# Tuning a nanobody against nucleoside 2-deoxyribosyltransferase

The target, nucleoside 2-deoxyribosyltransferase from Cladocopium goreaui: MEPDEPQADDEAMPSAAPRPGRCHLLLSGRFNSERVNNYMKAVKRRLEERRIPAYMVQAQVGQSFAELAWIGLSRAKGMVAFCTSDYGAYTGAGYETFHELEYAHDHQLQIFPIRLCEEWPPAPQDNPRGTIQNKLVFKNGLAFIDDRQMNNAEGAADQIADSVTSSGILFN

The starting binder, a nanobody of 113 residues: QVQLQESGGGLVQAGGSLRLSCAASGNIFSNNPNGWYRQAPGKEREFVAAILSETLIFYADSVKGRFTISRDNAKNTVYLQMNSLKPEDTAVYYCASEAREYWGQGTQVTVSS

Backbone model:
Amino acid sequence: MEPDEPQADDEAMPSAAPRPGRCHLLLSGRFNSERVNNYMKAVKRRLEERRIPAYMVQAQVGQSFAELAWIGLSRAKGMVAFCTSDYGAYTGAGYETFHELEYAHDHQLQIFPIRLCEEWPPAPQDNPRGTIQNKLVFKNGLAFIDDRQMNNAEGAADQIADSVTSSGILFN
Amino acid sequence: QVQLQESGGGLVQAGGSLRLSCAASGNIFSNNPNGWYRQAPGKEREFVAAILSETLIFYADSVKGRFTISRDNAKNTVYLQMNSLKPEDTAVYYCASEAREYWGQGTQVTVSS
Repeated sequence: MEPDEPQADDEAMPSAAPRPGRCHLLLSGRFNSERVNNYMKAVKRRLEERRIPAYMVQAQVGQSFAELAWIGLSRAKGMVAFCTSDYGAYTGAGYETFHELEYAHDHQLQIFPIRLCEEWPPAPQDNPRGTIQNKLVFKNGLAFIDDRQMNNAEGAADQIADSVTSSGILFN
Repeated sequence: QVQLQESGGGLVQAGGSLRLSCAASGNIFSNNPNGWYRQAPGKEREFVAAILSETLIFYADSVKGRFTISRDNAKNTVYLQMNSLKPEDTAVYYCASEAREYWGQGTQVTVSS
């Protein structure tokens, strides 16, 4: 009886929410740029081609962002941090990338930083808490994938997938 | 195996308060995300609140300011304090763990006008 019968593939479900019982890598980043959004989607697509479930918190009309965020974080086995210069910035929306980073760090999730900015770690101007969290997590010996030109999403995803495979993370 | 047991439901007049508890039995799973859902007759189960950490708590818009989720890790128990209750809050309330992987059997909350 487990797992339940096969459902339509993930592309038949337009929401970012995973199926019950499925774990993933959480894709953490700012959704304030079409270029960054497309880069994150390209990384997501390549990870899934490598059989690694990936989750972006994106609410469509009629969906609860809060529920999607709680599913995304609670089923995460690791996190990909798309480190733009404003990673961890305060936006006033009440749910920010520094919350995701804090959660991942406090729960000892594996964190895979992709460096997308010149300043390292990112130091968002208007959020000292986000800046401090970024320094706590990214400065202390955590290797990053350098794609500052934002032109090699597949290569970045492949490095993450290789690391996931070698570390034995399971996504049941 | 995780088992979740809700308690604290009942009948209350509008404007009143109730405190729901969700106790896990068998295993201790401190720091694990826990949440509350509810289901009114004829409606789909809907998200109410979740606690992922002491600093990361989510609420449905319909309950913000009236409901408070909290947890006592030593007791392996999650609480939902429900204040200023409305007839629209009438539902079976379910405790959920690990993004709805584990569910309790539910506790009825009925708010009379």

The site is mostly helical. Target Trp70 lies in a nonpolar patch with Ala66, Ala69, Leu73 and Tyr103, bordered by the charged Glu67, Arg75 and Glu102. The nanobody meets it with framework residues and all three binding loops, CDR1 to CDR3.

All structures and binding effects here are computed, not measured. Numbering is sequential along each chain, with no antibody scheme. Each step alters the working design, the best binder so far.

## Step 1: Phe58Gly and Arg100Lys

Q: Would Phe58Gly with Arg100Lys be worth keeping?

A: No, predicted binding declines sharply. Binder Phe58, in CDR2, covers target Ala66, Ala69, Trp70, Leu73 and Tyr95, while Arg100, in CDR3, forms a salt bridge with target Glu67. The variant cannot be placed reliably on the target. Lysine keeps the charge whereas glycine removes the whole ring, so Phe58Gly is the likelier culprit, though neither change is isolated. The starting design stays.

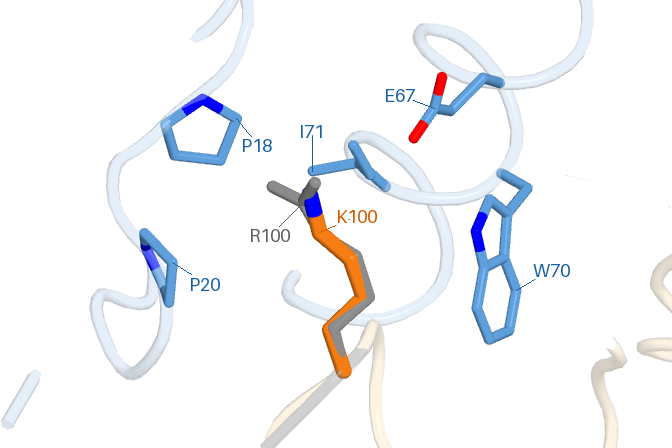
Arg100Lys is laid onto the earlier pose near target Glu67 and Trp70, with the old side chain gray, the new one orange and target residues blue. The close-ups each come from a single predicted structure, whose polar contacts are dashed; the text goes by what most predictions agree on, which may be fewer bonds.

## Step 2: Leu52Ile

Q: Does the Leu52Ile variant hold the target more tightly?

A: Seemingly not; its modelled grip stays similar. Both isomers rest against target Trp70, Leu73 and Tyr103 from CDR2, suggesting that either suits this greasy surface. The pose shifts, trading contacts elsewhere: binder Pro33 reaches target Tyr103, for example, while binder Thr55 loses its hydrogen bond to target Glu102. The change is not adopted.

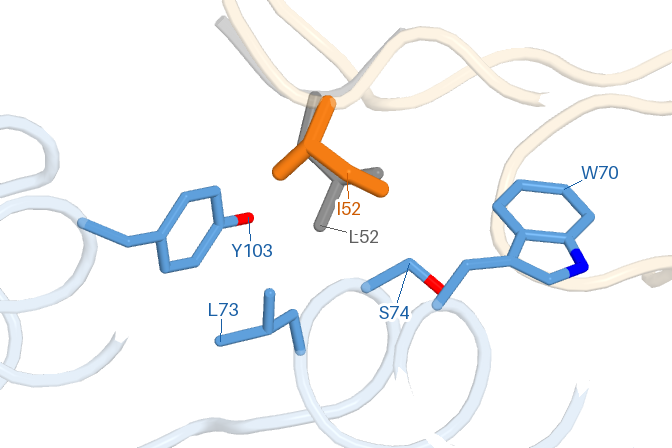
Leu52Ile is shown with target Trp70, Leu73, Ser74 and Tyr103.

## Step 3: Asn34Leu

Q: What's the binding verdict on Asn34Leu?

A: Favorable: stronger predicted binding. This CDR1 position only grazes target Trp70 before and after, so its own contacts do not explain the gain. Elsewhere, binder Asn31 adds a hydrogen bond to target His107, and binder Pro33 and Leu56 reach target Tyr103 and Tyr95, respectively. Replacing asparagine may help indirectly, by altering how the loop settles. Leu34 joins the working design.

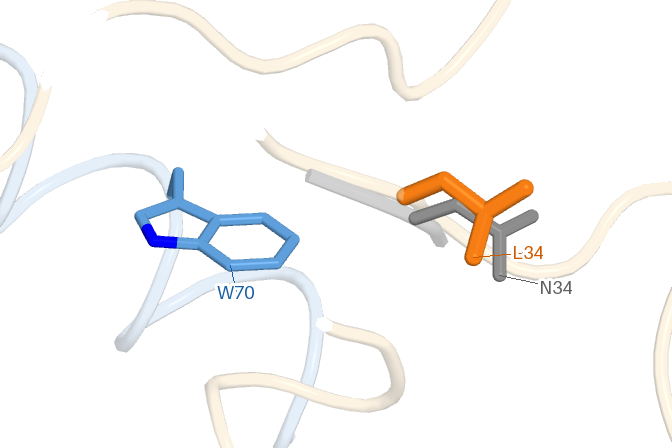
Asn34Leu is shown beside target Trp70.

## Step 4: Ala99Gly

Q: Does Ala99Gly impair binding?

A: No; computed binding is left intact. Without its methyl group, this CDR3 residue loses contact with target Ile71 and Arg75 but keeps its backbone hydrogen bond to target Ser74. The added bond from binder Asn31 to target His107 also disappears, so neither it nor the methyl seems essential. With nothing gained, Ala99 stays.

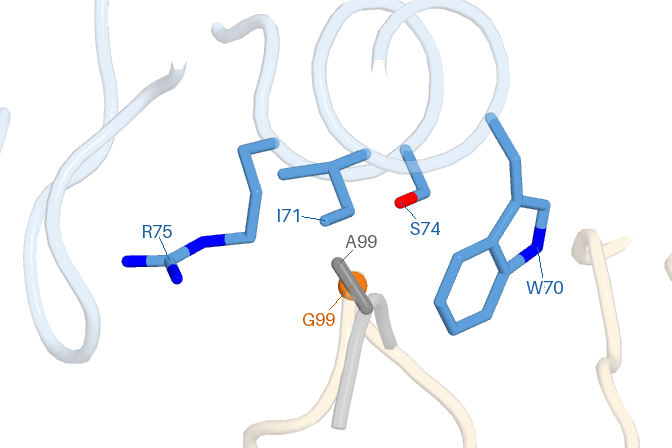
Ala99Gly is shown with target Trp70, Ile71, Ser74 and Arg75.

## Step 5: Leu34Lys

Q: Would swapping the working design for the Leu34Lys variant improve it?

A: No, it is predicted to be a lateral move. Lysine, like leucine, only brushes target Trp70, and the added bond from binder Asn31 to target His107 again goes without evident cost. Since a charged residue does about as well, the gain in step 3 may owe more to losing asparagine than to adding a hydrophobic group. Leu34 stays.

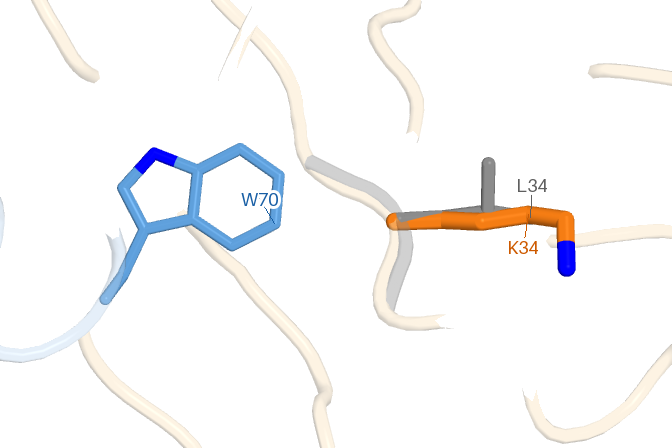
Leu34Lys appears beside target Trp70, with the old binder laid onto the new pose.

## Step 6: Leu56Tyr

Q: Would Leu56Tyr compromise the binder's hold?

A: Yes, the hold is expected to weaken. In CDR2, Leu56 touches target Leu73, Tyr95, His99 and Tyr103. Tyrosine keeps target Leu73 and His99 and reaches target Glu100, but loses both aromatic partners at 95 and 103. Binder Phe58 also parts from target Leu73 and Tyr95, and binder Asn31 loses its added hydrogen bond. The bulkier ring probably disturbs the fit of its neighbors. Leu56 stays.

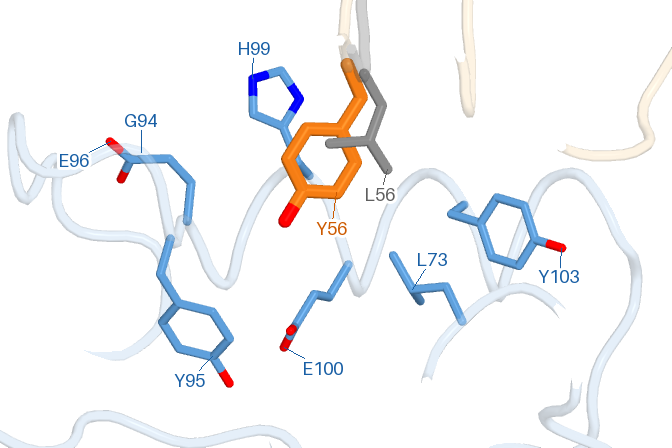
Leu56Tyr is shown among target Leu73, Tyr95, His99, Glu100 and Tyr103.

## Step 7: Phe58Leu

Q: If Phe58Leu were adopted, would it be worth keeping?

A: Yes, predicted binding improves. Leucine retains contact with target Ala66, Ala69 and Trp70 while giving up Leu73 and Tyr95. Binder Leu56 also loses target Leu73 and Tyr103. These losses do not explain a gain, but a smaller, flexible side chain may sit more comfortably against the helix than a rigid ring. Leu58 is carried forward alongside Leu34.

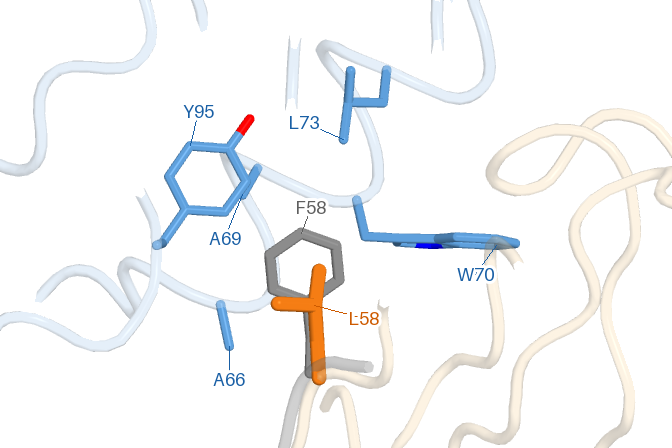
Phe58Leu is shown with target Ala66, Ala69, Trp70, Leu73 and Tyr95.

## Step 8: Leu52Glu and Ser97Thr

Q: Does the variant with Leu52Glu and Ser97Thr hold on more tightly?

A: Seemingly not; its modelled grip loosens greatly. Binder Leu52 nestles against target Trp70, Leu73 and Tyr103, whereas Ser97, in CDR3, only skims Trp70. No trustworthy bound structure emerges for the variant. Burying glutamate's charge in a nonpolar patch is a plausible cause, but this step alone cannot separate the changes. Both are dropped.

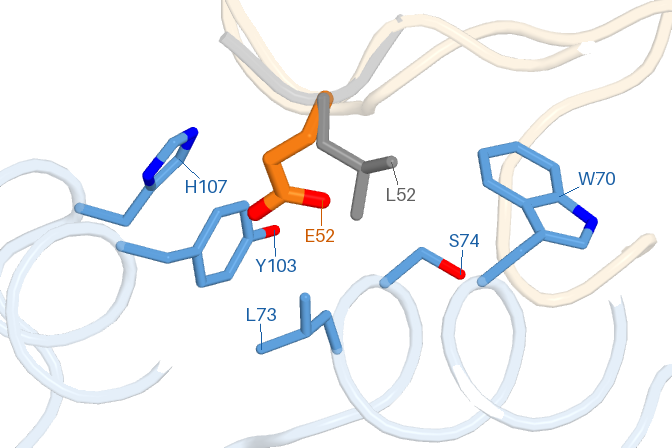
Leu52Glu is laid onto the earlier pose near target Trp70, Leu73, Tyr103 and His107.

## Step 9: Leu58Val

Q: What's the verdict on Leu58Val?

A: Indifferent: no real change in predicted binding. The shorter valine still meets target Ala66 but no longer reaches Ala69 or Trp70, and binder Leu52 loses target Tyr103. Position 58 apparently tolerates a smaller nonpolar group despite the reduced contact. Leu58 stays.

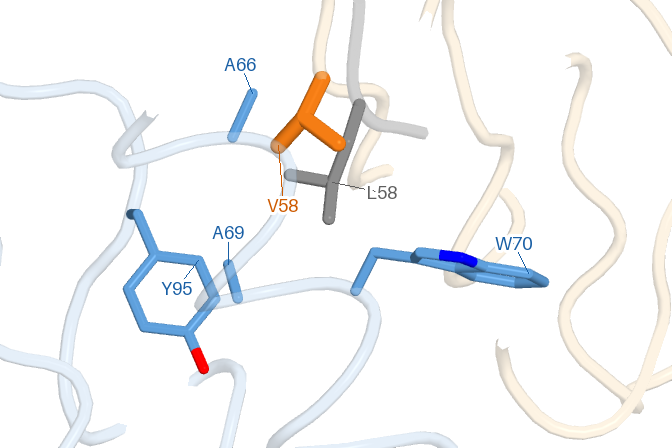
Leu58Val is shown with target Ala66, Ala69, Trp70 and Tyr95.

## Step 10: Leu52Arg and Leu56Tyr

Q: Do Leu52Arg and Leu56Tyr together impair binding?

A: Yes, computed binding is severely impaired. Binder Leu52 normally covers target Trp70, Leu73 and Tyr103, and binder Leu56 leans on target Tyr95 and His99. The variant's placement is too uncertain to assign new contacts. Tyrosine was already unfavorable in step 6, and a long, charged arginine probably suits the nonpolar patch poorly, though its share is not isolated. Neither is kept.

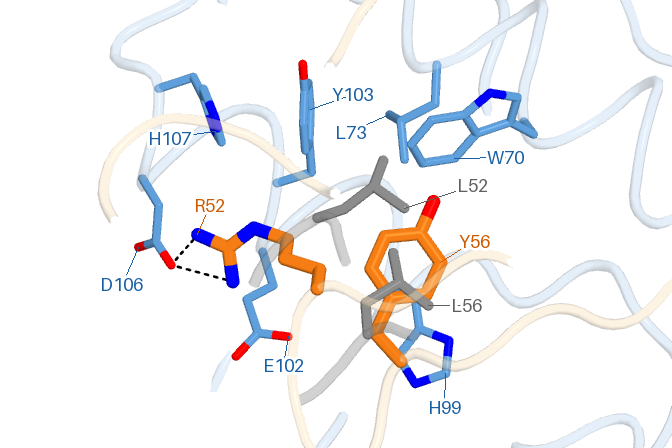
Leu52Arg and Leu56Tyr are shown with target Trp70, Leu73, His99 and Tyr103.

## Step 11: Leu56Ile

Q: Would the Leu56Ile variant improve on the working design?

A: No, the prediction is a sideways move. Isoleucine keeps target His99 and exchanges target Tyr95 for Leu73 and Tyr103. This part of the site seems to accept a medium aliphatic side chain with either branching pattern. Leu56 stays.

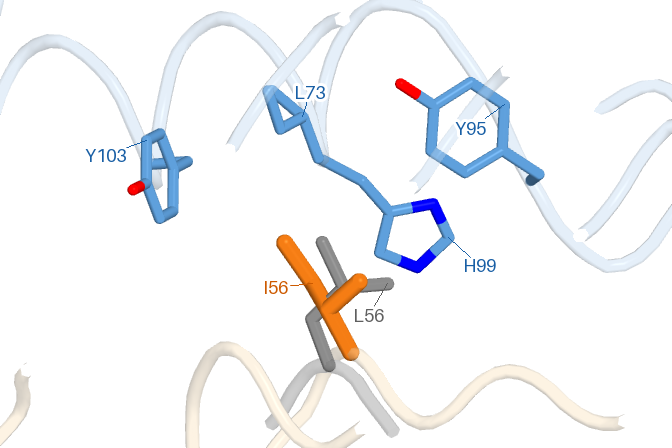
Leu56Ile is shown with target Leu73, Tyr95, His99 and Tyr103.

## Step 12: Leu58Ile

Q: Is Leu58Ile likely to compromise the hold on the target?

A: Yes, a weaker hold is predicted. Isoleucine keeps target Ala66 and Ala69 but trades Trp70 for Tyr95. Valine also loses Trp70 and also branches next to the backbone, yet is tolerated, so neither feature alone explains the decline. Isoleucine's particular shape may fit awkwardly here. Leu58 stays.

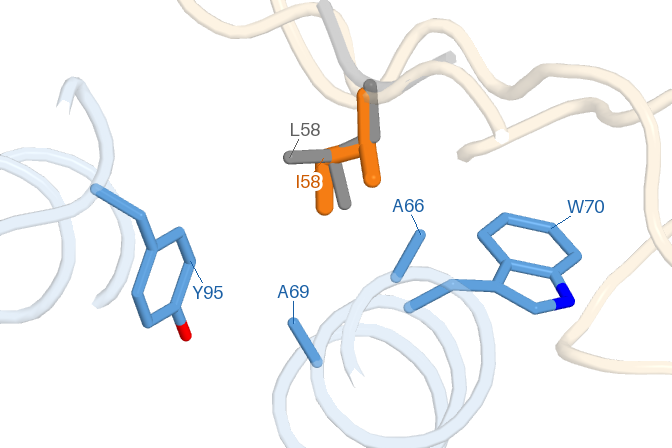
Leu58Ile is shown with target Ala66, Ala69, Trp70 and Tyr95.

## Step 13: Leu52Glu

Q: Would Leu52Glu on its own be worth keeping?

A: No, predicted binding falls steeply. Where leucine lay against target Trp70, Leu73 and Tyr103, glutamate yields no dependable complex. This change is therefore enough for a loss like that in step 8, without Ser97Thr. The carboxylate probably has to shed water with no compensating charge in the patch. It is discarded.

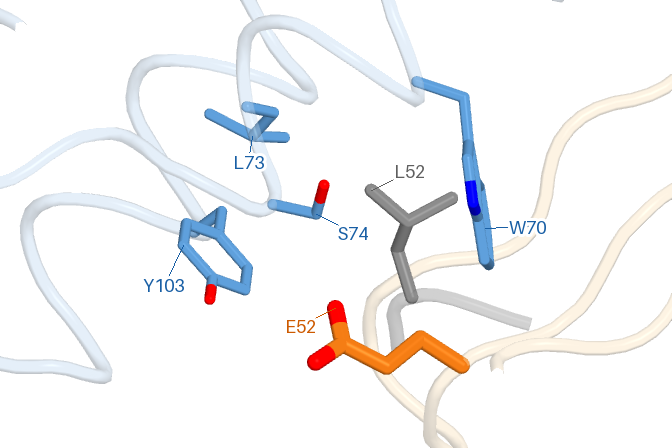
Leu52Glu is shown with target Trp70, Leu73, Ser74 and Tyr103.

## Step 14: Ala99Ser

Q: Does the Ala99Ser variant grip the target more tightly?

A: Seemingly not; its modelled grip loosens. Binder Ala99 rests against target Arg75, whereas serine makes only glancing contact with target Ser74. Glycine was tolerated in step 4, in an earlier design, so the cost may come from accommodating a polar hydroxyl more than from losing the Arg75 contact. Ala99 stays.

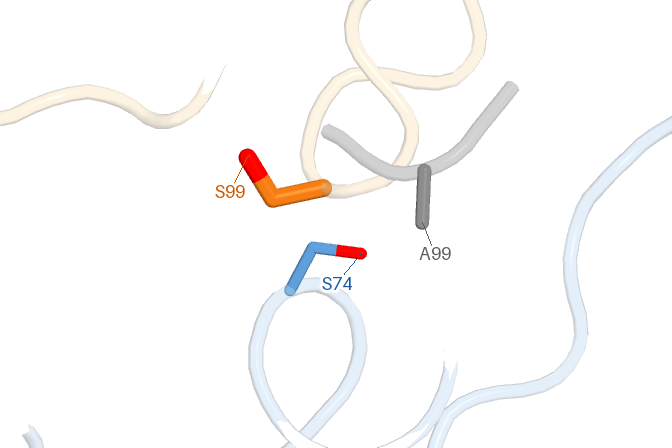
Ala99Ser appears beside target Ser74, with the old binder laid onto the new pose.

## Step 15: Leu52Ile and Arg100Gly

Q: What's the binding verdict on Leu52Ile with Arg100Gly?

A: Favorable: binding is predicted to strengthen. Binder Ile52 keeps leucine's contacts with target Trp70, Leu73 and Tyr103. Binder Gly100 gives up the salt bridge to target Glu67 and only brushes target Pro18, Arg19, Pro20 and Trp70, so the contacts do not explain the gain. Leu52Ile alone was neutral in step 2, hinting that glycine relieves crowding or frees CDR3. However, that was a different background, and Arg100Gly is never tested alone, so the credit belongs to the pair. Both are kept.

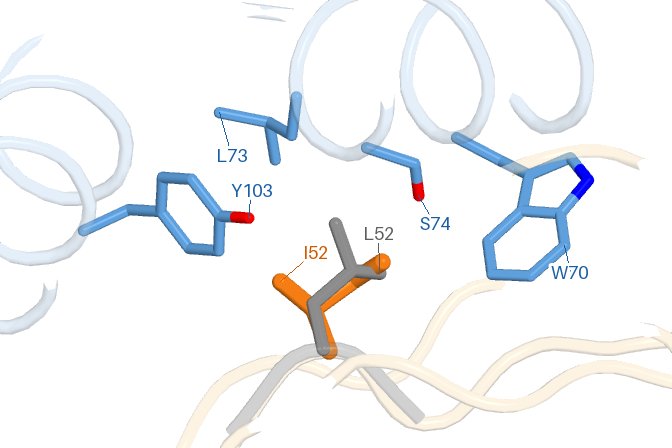
Leu52Ile is shown with target Trp70, Leu73, Ser74 and Tyr103.

## What this target wants

The best design carries Asn34Leu, Leu52Ile, Phe58Leu and Arg100Gly. It is predicted to bind far better than the start, with a confidently modelled interface.

Its sequence: QVQLQESGGGLVQAGGSLRLSCAASGNIFSNNPLGWYRQAPGKEREFVAAIISETLILYADSVKGRFTISRDNAKNTVYLQMNSLKPEDTAVYYCASEAGEYWGQGTQVTVSS

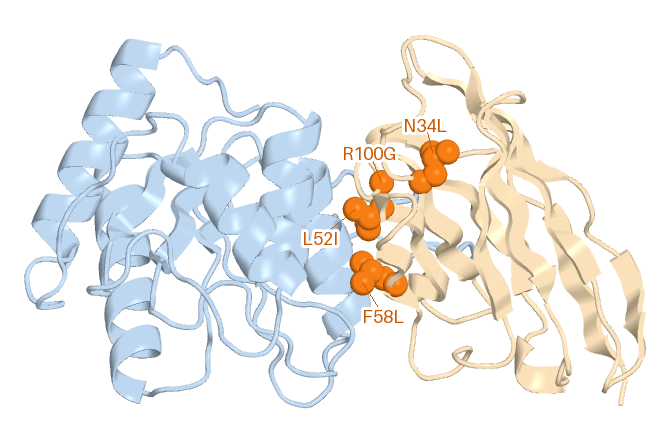
The final complex shows the target in pale blue and the binder in pale orange, with side chains that differ from the start as orange spheres.

The predictions favor a largely nonpolar cradle around target Trp70, built from binder Pro33, Tyr37, Phe47, Ala50, Ile52, Leu58 and Ala99. Polar contacts surround it. Binder Asn31, Tyr37 and Thr55 hydrogen bond to target His107, Glu67 and Glu102, respectively, and binder Glu98 and Glu101 form salt bridges with target Arg75, although no step changes these binder residues.

In CDR2, the predictions favor leucine or isoleucine at 52 and 56, and leucine or valine at 58. Elsewhere in the binder they favor leucine or lysine over asparagine at 34, alanine or glycine at 99, and glycine at 100 when paired with Ile52. They argue most strongly against charge at 52, shown directly for glutamate, and also against tyrosine at 56, isoleucine at 58, serine at 99 and probably the complete removal of the side chain at 58.